# Refining an antibody Fv against a phage repressor protein

The starting design is an antibody Fv that sits across a stretch of helix and loop on a bacteriophage CI repressor helix-turn-helix domain-containing protein from Flavobacterium. All structures and binding effects described here are computed, and none has been measured.

Target sequence: MNDATSRFLDVYEYLKTKKIVKNSRDFANELNISTSLFTEISKKRTNAGMIPIQNLIKKYKDIDANWLLTGEGSMIKNSSIEININYKELAEARLEIISLKDEKIEWLNKELKKKKGL

Starting design: VH: QVQLVQSGAEVKKPGASVKVSCKASGYTSTDDDYHWVRQAPGQGLEWMGETYGGGSETTYNEKFKGKATMTRDTSTSTAYMELSSLRSEDTAVYYCTIRVYDDSYRTYWGQGTLVTVSS VL: DIVMTQTPLSLSVTPGQPASISCRSSQSISPDPDNILIEWYLQKPGQSPKLLIYKASNRASGVPDRFSGSGSGTGFTLKISRVEAEDVGVYYCFQRNSDDKTFGGGTKLEIK

Predicted starting complex, target first:
């Protein structure tokens, strides 16, 4: 079971503790997934796939998606607008860095092919 | 190594009830899931329902709601499936099966119990 | 209910030759590979069913590597790379993605 699935299940327990959901059947219905699929995830026989995770984030806006996927930060979003702006800017910067690294890798691969061809 | 032993064959008249037992031996857990599958003579497999481990929650195939009752006794590692108001079309081999609670996806099946419903 | 339709209904194979069995669902199964809860079972003559494949493509413990499963969406396939005499029986696909779990109708494998 991967780390994101473990945090997905932590969210279920949190929502149940807060009485936002009653039980596994209620949670599965709220996420528009079958009780059968959620049972397999909760029994640790499979990971939560992208659809259960997306549906959780879409349904429960207070859950921090970055925490759910990476483990960084806290389960619950900070209510500060300034903090939310900072996370958006950080995510955009990280995507740009990934793009630049991909371009560099591609350039390096081309240089390697030139050297081997020469 | 889990072994499932089911109760013996039964002959019943229409309108009667039958209760099939399934005893697990070997290394088992209260978190194992039990489910029941039937096979009419010369026919395919039909899923009837499941009793989840860690509690008494049961999910029935809609066809069998009100007709089948699935229970388990964790102290004896035994699952039960009771069918009421038997009809001739209920004649079948009834299998119990477990999915072991771990990530290995190990499953075990009982030997089957033939239930014959005839007038 | 998700209806599972198997083809062919029966299959006669010369030993050592490949076999392929198809299973089609009436609804799309999860797009996430980890959440495709499709299984394949073999029921040998006079025996209880035995799990071959879980989560569409994973071999159960003790299943020979000549068995493989694949598929996504609505189409799923069980392949046997080289059929052996011990492979005789009826093969069933099974979906566990919905609360009303369903078997396919079965495919009988025979040796020519």
């Amino acid at each position: 079971m991967n780390d994101a699935t473990s945090r997905f299940l932590d969210v279920y327990e949190y929502l149940k503790t807060k009485k936002i959901v009653k039980n596994s059947r209620d949670f599965a219905n709220e996420l528009n997934i079958s009780t059968s699929l959620f049972t397999e995830i909760s029994k640790k026989r499979t990971n939560a796939g992208m659809i259960p995770i997306q549906n959780l984030i879409k349904k429960y806006k207070d859950i921090d998606a970055n925490w759910l996927l990476t483990g960084e930060g806290s389960m619950i979003k900070n209510s500060s607008i300034e903090i939310n702006i900072n996370y958006k800017e950080l995510a955009e910067a990280r995507l740009e860095i990934i793009s630049l690294k991909d371009e560099k890798i591609e350039w390096l691969n081309k240089e390697l092919k030139k050297k081997k061809g020469l | 190594q889990v072994q499932l032993v089911q109760s013996g064959a039964e002959v019943k008249k229409p309108g009667a009830s039958v209760k099939v037992s399934c005893k697990a031996s070997g290394y088992t857990s209260t978190d194992d899931d039990y489910h029941w599958v039937r096979q009419a003579p010369g026919q395919g497999l039909e899923w009837m329902g499941e009793t989840y481990g860690g509690g008494s929650e049961t999910t029935y195939n809609e066809k069998f709601k009100g007709k089948a009752t699935m229970t388990r006794d964790t102290s004896t590692s035994t699952a039960y499936m009771e069918l009421s108001s038997l009809r001739s079309e209920d004649t079948a081999v009834y299998y119990c099966t477990i999915r072991v609670y771990d990530d290995s996806y190990r499953t075990y099946w009982g030997q089957g119990t033939l239930v014959t419903v005839s007038s | 209910d998700i209806v599972m339709t198997q083809t062919p209904l029966s299959l006669s194979v010369t030993p050592g030759q490949p076999a392929s069995i198809s299973c089609r669902s009436s609804q799309s199964i999860s797009p996430d590979p980890d959440n495709i809860l499709i299984e394949w079972y073999l029921q040998k003559p006079g025996q209880s069913p035995k799990l071959l494949i879980y989560k569409a493509s994973n071999r159960a413990s003790g299943v020979p590597d000549r068995f493989s499963g694949s598929g996504s969406g609505t189409g799923f396939t069980l392949k046997i790379s080289r059929v052996e005499a011990e492979d005789v029986g009826v093969y069933y696909c099974f979906q566990r993605n919905s609360d009303d779990k369903t078997f396919g109708g079965g495919t009988k494998l025979e040796i020519k």

Binder residues carry H: for the heavy chain or L: for the light chain, numbered sequentially along each; unprefixed residues belong to the target. CDR-L1 lies along the target's Thr46 to Ile51 and touches Leu37, while CDR-L3 meets Ser34 to Ser36 and Glu40. The heavy chain faces Arg25, Thr39, Lys43 and Arg45. Each step modifies the template, meaning the best design so far.

## Step 1: L:leucine 37 to tryptophan

L:Leu37 packs against the target's Leu37 and Glu40. With tryptophan, predicted affinity falls sharply, and the template stays. No reliable pose emerges, perhaps because the indole is too large for this space.

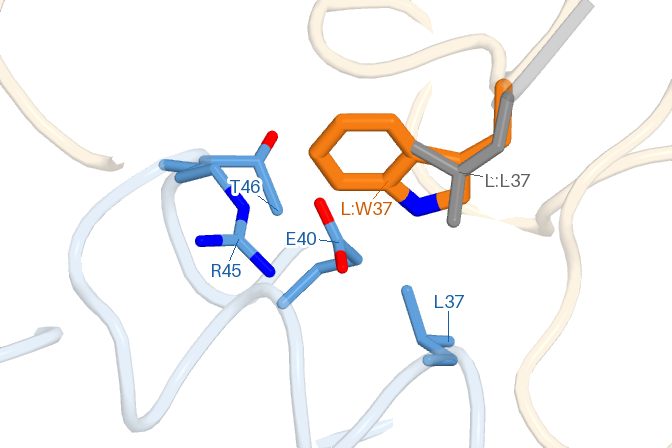
Tryptophan at L:37, overlaid on the template's pose near Leu37, Glu40, Arg45 and Thr46, with the old side chain gray, the new one orange and the target's residues blue. Dashes in these pictures mark polar contacts in a single prediction; a bond that most other predictions lack is treated as absent in the text.

## Step 2: L:lysine 101 to proline

L:Lys101 hydrogen-bonds to Ser36. The predicted effect is positive, and this variant becomes the template.

Proline makes no lasting target contact, but its surroundings shift. L:Leu37 now packs on Ser36 and H:Tyr52 on Thr35, while the backbone hydrogen bond of L:Arg96 moves from Ser36 to Ser34, which L:Asn97 releases. Proline may hold CDR-L3 in a better-fitting shape.

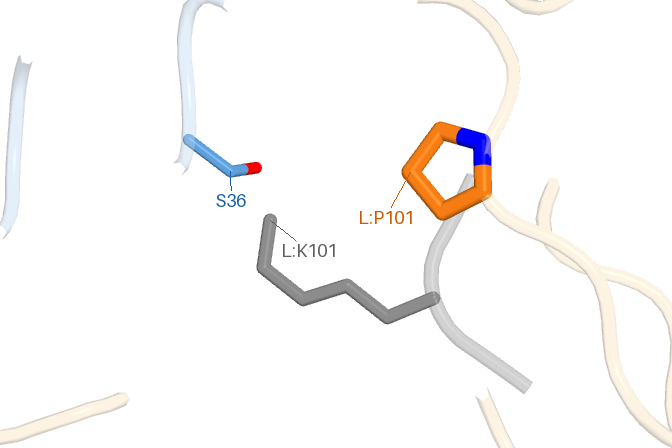
Lysine to proline at L:101, beside Ser36.

## Step 3: H:threonine 30 to proline, L:asparagine 35 to tyrosine, L:arginine 96 to serine, L:proline 101 to lysine

L:Asn35 hydrogen-bonds to the backbone of Asn47 and Gly49, and L:Arg96 forms a salt bridge with Glu40. H:Thr30 and L:Pro101 make no persistent contact. The variant scores far below the template and is dropped.

Its pose is uncertain. Losing the salt bridge or crowding the target loop with tyrosine could each contribute, as could undoing the proline at L:101.

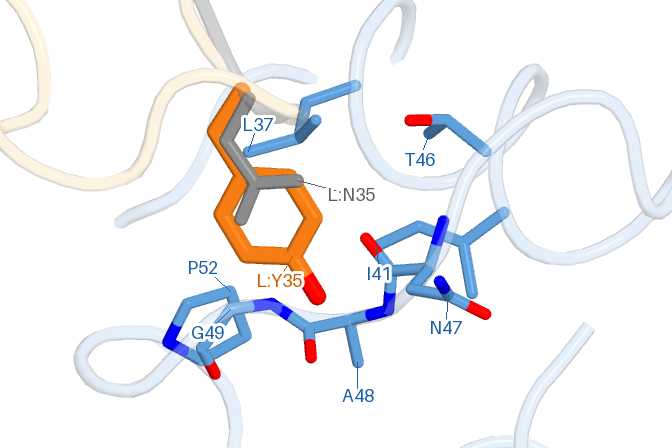
Tyrosine at L:35, overlaid on the template's pose near Leu37, Asn47, Gly49 and Pro52.

## Step 4: L:leucine 37 to aspartate

L:Leu37 now rests against Ser36, Leu37 and Glu40. Aspartate is predicted to be very harmful and is rejected. The complex cannot be modelled with confidence; a carboxylate is probably a poor neighbour for both a leucine and a glutamate.

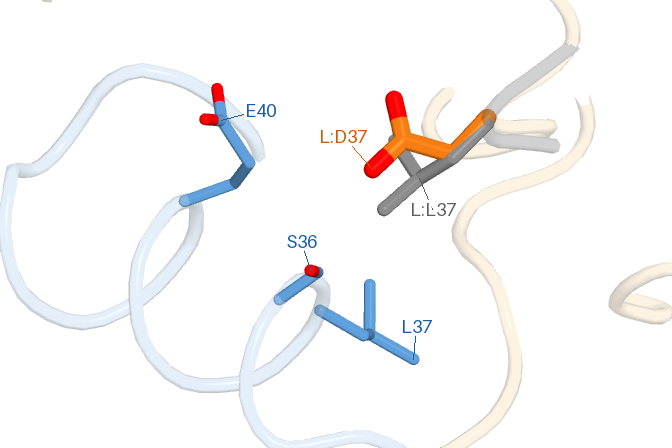
Aspartate at L:37, overlaid on the template's pose beside Ser36, Leu37 and Glu40.

## Step 5: H:tyrosine 105 to glycine

H:Tyr105 hydrogen-bonds to Glu40 and packs on it and Arg45. The replacement is predicted to be harmless but brings no gain, so the template stands.

Glycine loses these contacts, while H:Glu57 gains a hydrogen bond to the Arg25 backbone. The ring seems dispensable despite its place in the interface.

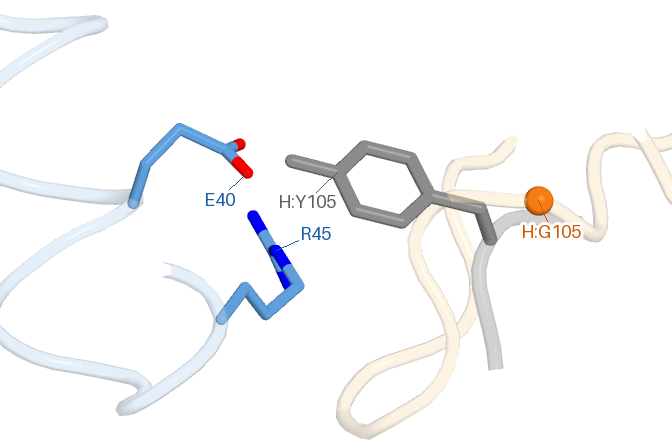
Tyrosine to glycine at H:105, near Glu40 and Arg45.

## Step 6: H:glycine 55 to aspartate, L:lysine 55 to leucine

H:Gly55 has no regular target partner, and L:Lys55 hydrogen-bonds to Thr46. Predicted affinity rises, and both replacements enter the template.

H:Asp55 only grazes Asn23, and L:Leu55 brushes Arg45 and Thr46. Removing a positive charge near Arg45 may help, but these light contacts do not reveal which replacement is responsible.

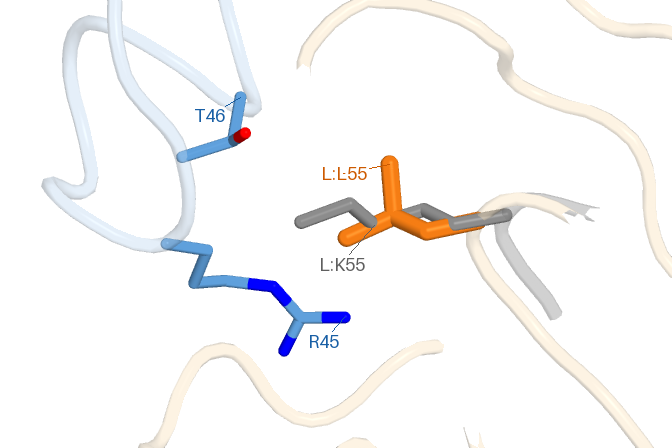
Lysine to leucine at L:55, beside Arg45 and Thr46.

## Step 7: L:leucine 37 to isoleucine, L:leucine 55 to glycine, L:arginine 96 to leucine, L:aspartate 99 to glycine

L:Leu37 and L:Arg96 both pack on Ser36 and Glu40, L:Asp99 hydrogen-bonds to the Thr35 backbone, and L:Leu55 lightly meets the target loop. The predicted effect is strongly negative, and none is kept.

No dependable pose is found. The side chains that bond to Glu40 and Thr35 disappear together, so isoleucine cannot be judged separately.

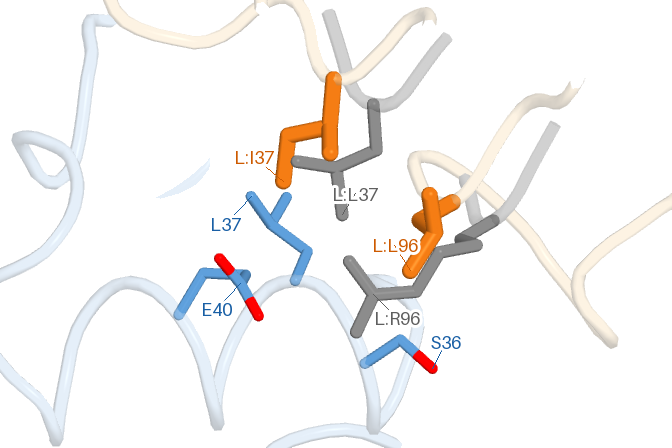
Leucine at L:96 and isoleucine at L:37, with Ser36, Leu37 and Glu40.

## Step 8: L:aspartate 34 to glutamate, L:asparagine 97 to leucine

L:Asp34 hydrogen-bonds to Asn47 and, through its backbone, to Thr46; L:Asn97 skims Ser34. This pair scores below the template and is set aside.

Glutamate keeps the same contacts and L:Leu97 packs on Leu37, but L:Arg96 stops packing on Glu40. The new hydrophobic contact may come at the cost of disturbing its neighbour.

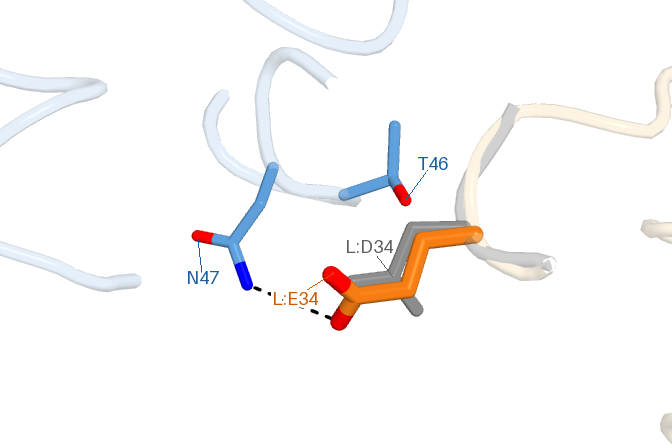
Aspartate to glutamate at L:34, beside Thr46 and Asn47.

## Step 9: L:leucine 37 to glycine

L:Leu37 still covers Ser36, Leu37 and Glu40. Predicted affinity falls steeply, so leucine stays. The pose is again unresolved, and glycine probably leaves a cavity. Alongside tryptophan and aspartate, this suggests a need for a medium-sized nonpolar side chain.

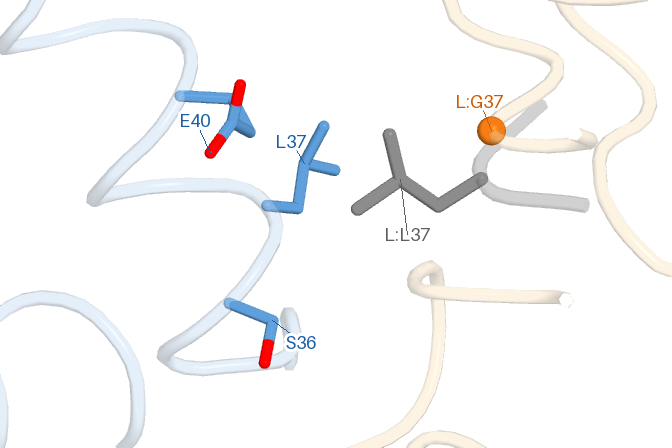
Leucine to glycine at L:37, with Ser36, Leu37 and Glu40.

## Step 10: H:tyrosine 52 to histidine, H:aspartate 55 to threonine, L:aspartate 34 to tryptophan, L:asparagine 35 to glutamate

H:Tyr52 packs on Thr35, H:Asp55 grazes Asn23, and L:Asp34 and L:Asn35 both hydrogen-bond to Asn47. The combination is predicted to be very harmful and is discarded.

Neither L:Trp34 nor L:Glu35 bonds to Asn47, and L:Pro31 leaves Ile51. H:His52 makes only faint contact and H:Thr55 none that lasts. A loosened hold on the target loop is a plausible cause.

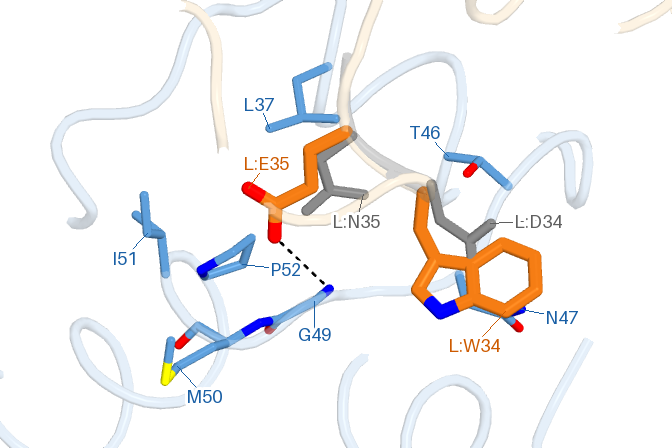
Glutamate at L:35 and tryptophan at L:34, near Leu37, Thr46, Asn47, Gly49 and Pro52.

## Step 11: H:tyrosine 52 to phenylalanine, H:tyrosine 101 to phenylalanine, H:tyrosine 105 to leucine, L:aspartate 100 to proline

H:Tyr52 packs on Thr35, H:Tyr101 on Thr39, Lys43 and Arg45, and H:Tyr105 on Glu40 and Arg45. L:Asp100 has no stable target contact. The variant scores above the template and takes its place.

H:Phe52 keeps Thr35 and H:Phe101 keeps Arg45, while H:Leu105 and L:Pro100 make no sustained contact. H:Arg99 gains a salt bridge to Glu40, H:Asp33 takes over the Lys43 salt bridge from H:Asp31, and H:Glu57 loses its bridge to Arg25. The rearranged charge pairs may explain the gain, though no single replacement can be credited.

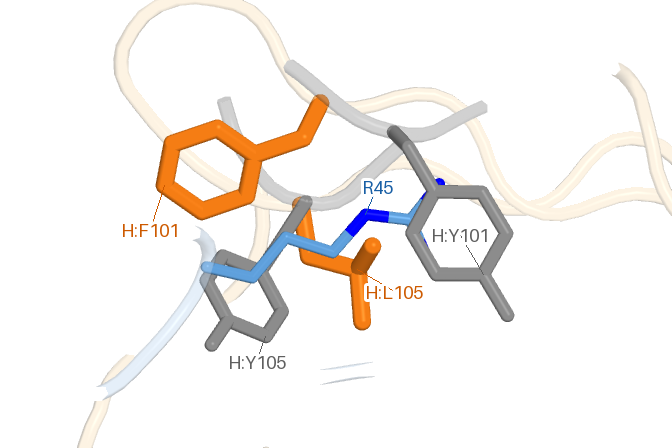
Phenylalanine at H:101 and leucine at H:105 near Arg45, with the previous binder overlaid on the new pose.

## Step 12: H:glutamate 50 to lysine, L:aspartate 34 to tyrosine, L:asparagine 35 to threonine, L:serine 98 to asparagine

L:Asp34 and L:Asn35 hold the target loop, L:Ser98 brushes Ser34, and H:Glu50 has no consistent contact. Predicted affinity falls a long way, leaving the template unchanged.

H:Lys50 gains a hydrogen bond to Thr35, but L:Tyr34 and L:Thr35 lose those to Asn47 and Gly49. The H:Asp33 salt bridge also goes. These losses probably outweigh the gains.

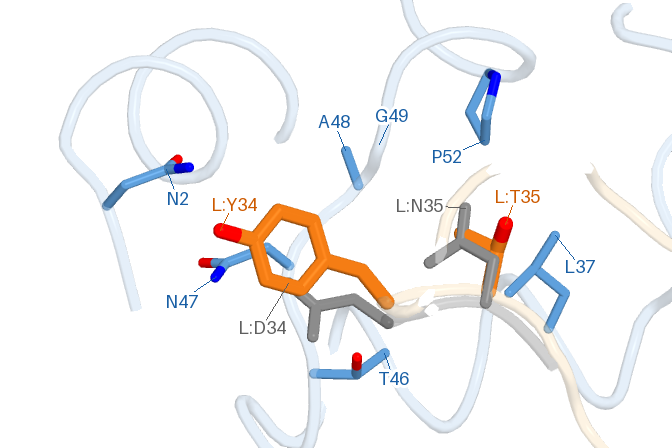
Threonine at L:35 and tyrosine at L:34, near Leu37, Thr46, Asn47, Gly49 and Pro52.

## Step 13: H:phenylalanine 52 to leucine, H:threonine 59 to serine, L:aspartate 32 to glycine, L:asparagine 35 to serine

H:Phe52 packs on Thr35, H:Thr59 skims Arg25, L:Asp32 packs on Gly49, and L:Asn35 bonds to the loop backbone. The result scores far below the template and is not retained.

H:Leu52 and L:Gly32 give up their packing, L:Ser35 makes only glancing contacts, and L:Asp34 lets go of Asn47. Serine may be too short to do asparagine's job, although the other replacements could share the blame.

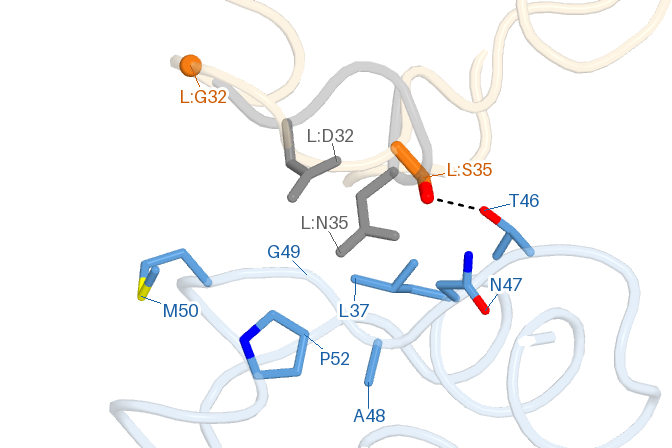
Serine at L:35 and glycine at L:32, near Leu37, Asn47, Gly49 and Met50.

## Step 14: H:aspartate 31 to asparagine, L:serine 98 to glycine

The backbone of H:Asp31 hydrogen-bonds to Lys43, and L:Ser98 lightly touches Ser34. The predicted effect is negative, so both original residues stay.

The new residues keep those contacts, yet H:Arg99 loses its bonds to Glu40 and Arg45. Less negative charge near Lys43 or a more flexible CDR-L3 might be responsible.

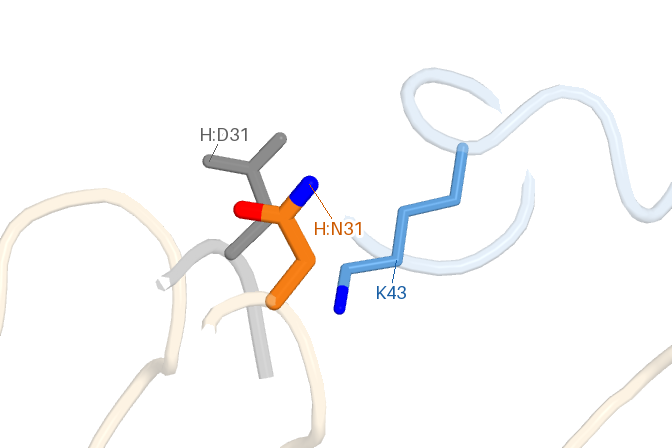
Aspartate to asparagine at H:31, beside Lys43.

## Step 15: H:aspartate 33 to arginine, H:phenylalanine 52 to tyrosine, H:glutamate 57 to serine, L:aspartate 99 to serine

H:Asp33 pairs with Lys43, H:Phe52 and L:Asp99 both meet Thr35, and H:Glu57 has no lasting partner. Together the replacements are predicted to be very harmful and are rejected.

No trustworthy pose results. Arginine facing Lys43 would turn attraction into repulsion, a likely but untested contributor.

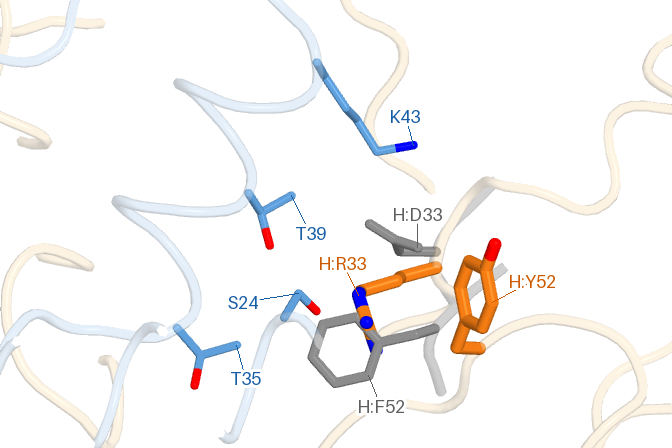
Arginine at H:33 and tyrosine at H:52, overlaid on the template's pose near Ser24, Thr35, Thr39 and Lys43.

## Step 16: L:aspartate 32 to glutamate

L:Asp32 packs on Gly49. Predicted affinity is essentially unchanged, and the template keeps aspartate. Glutamate adds packing on Met50 and hydrogen bonds to the backbone of Met50 and Ile51, perhaps offset by the cost of ordering a longer side chain.

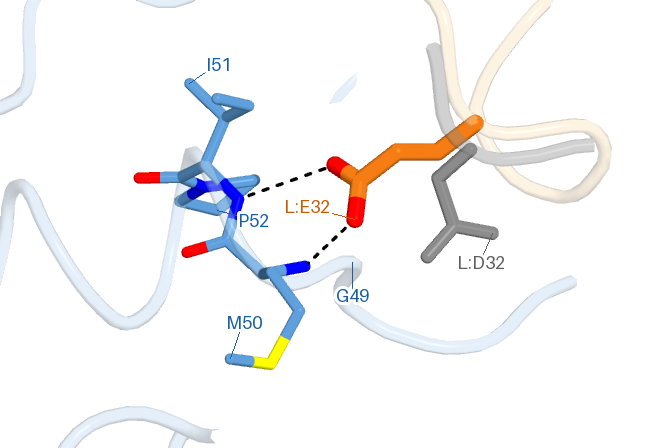
Aspartate to glutamate at L:32, near Gly49, Met50, Ile51 and Pro52.

## The final design

The best design is the template from step 11, which also carries the replacements of steps 2 and 6. It scores far above the start, with a confidently modelled interface.

Final design: VH: QVQLVQSGAEVKKPGASVKVSCKASGYTSTDDDYHWVRQAPGQGLEWMGETFGGDSETTYNEKFKGKATMTRDTSTSTAYMELSSLRSEDTAVYYCTIRVFDDSLRTYWGQGTLVTVSS VL: DIVMTQTPLSLSVTPGQPASISCRSSQSISPDPDNILIEWYLQKPGQSPKLLIYLASNRASGVPDRFSGSGSGTGFTLKISRVEAEDVGVYYCFQRNSDPPTFGGGTKLEIK

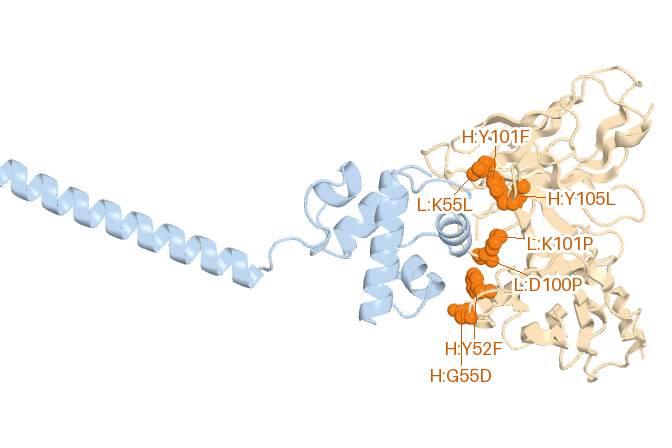
The final complex, with the target pale blue, the binder pale orange and the side chains that differ from the start as orange spheres.

## What this target wants

The predictions favor leucine at L:37, packed against the target's Ser36, Leu37 and Glu40; bulky, charged or absent side chains there are all computed to be very harmful. They also favor compact polar residues, L:Asp34 and L:Asn35, bonding to the Thr46 to Gly49 loop, although these were only replaced in combinations.

The preferred design matches charges, with L:Arg96 and H:Arg99 at Glu40 and H:Asp33 at Lys43, while L:Asp99 hydrogen-bonds to Thr35. Phenylalanines at H:52 and H:101 cover Thr35 and Arg45, and proline is favored over lysine at L:101. H:105 needs no ring, and L:32 accepts either acidic residue. The predictions argue against disturbing the salt bridges or trading away the hydrogen bonds to Asn47 for new contacts elsewhere.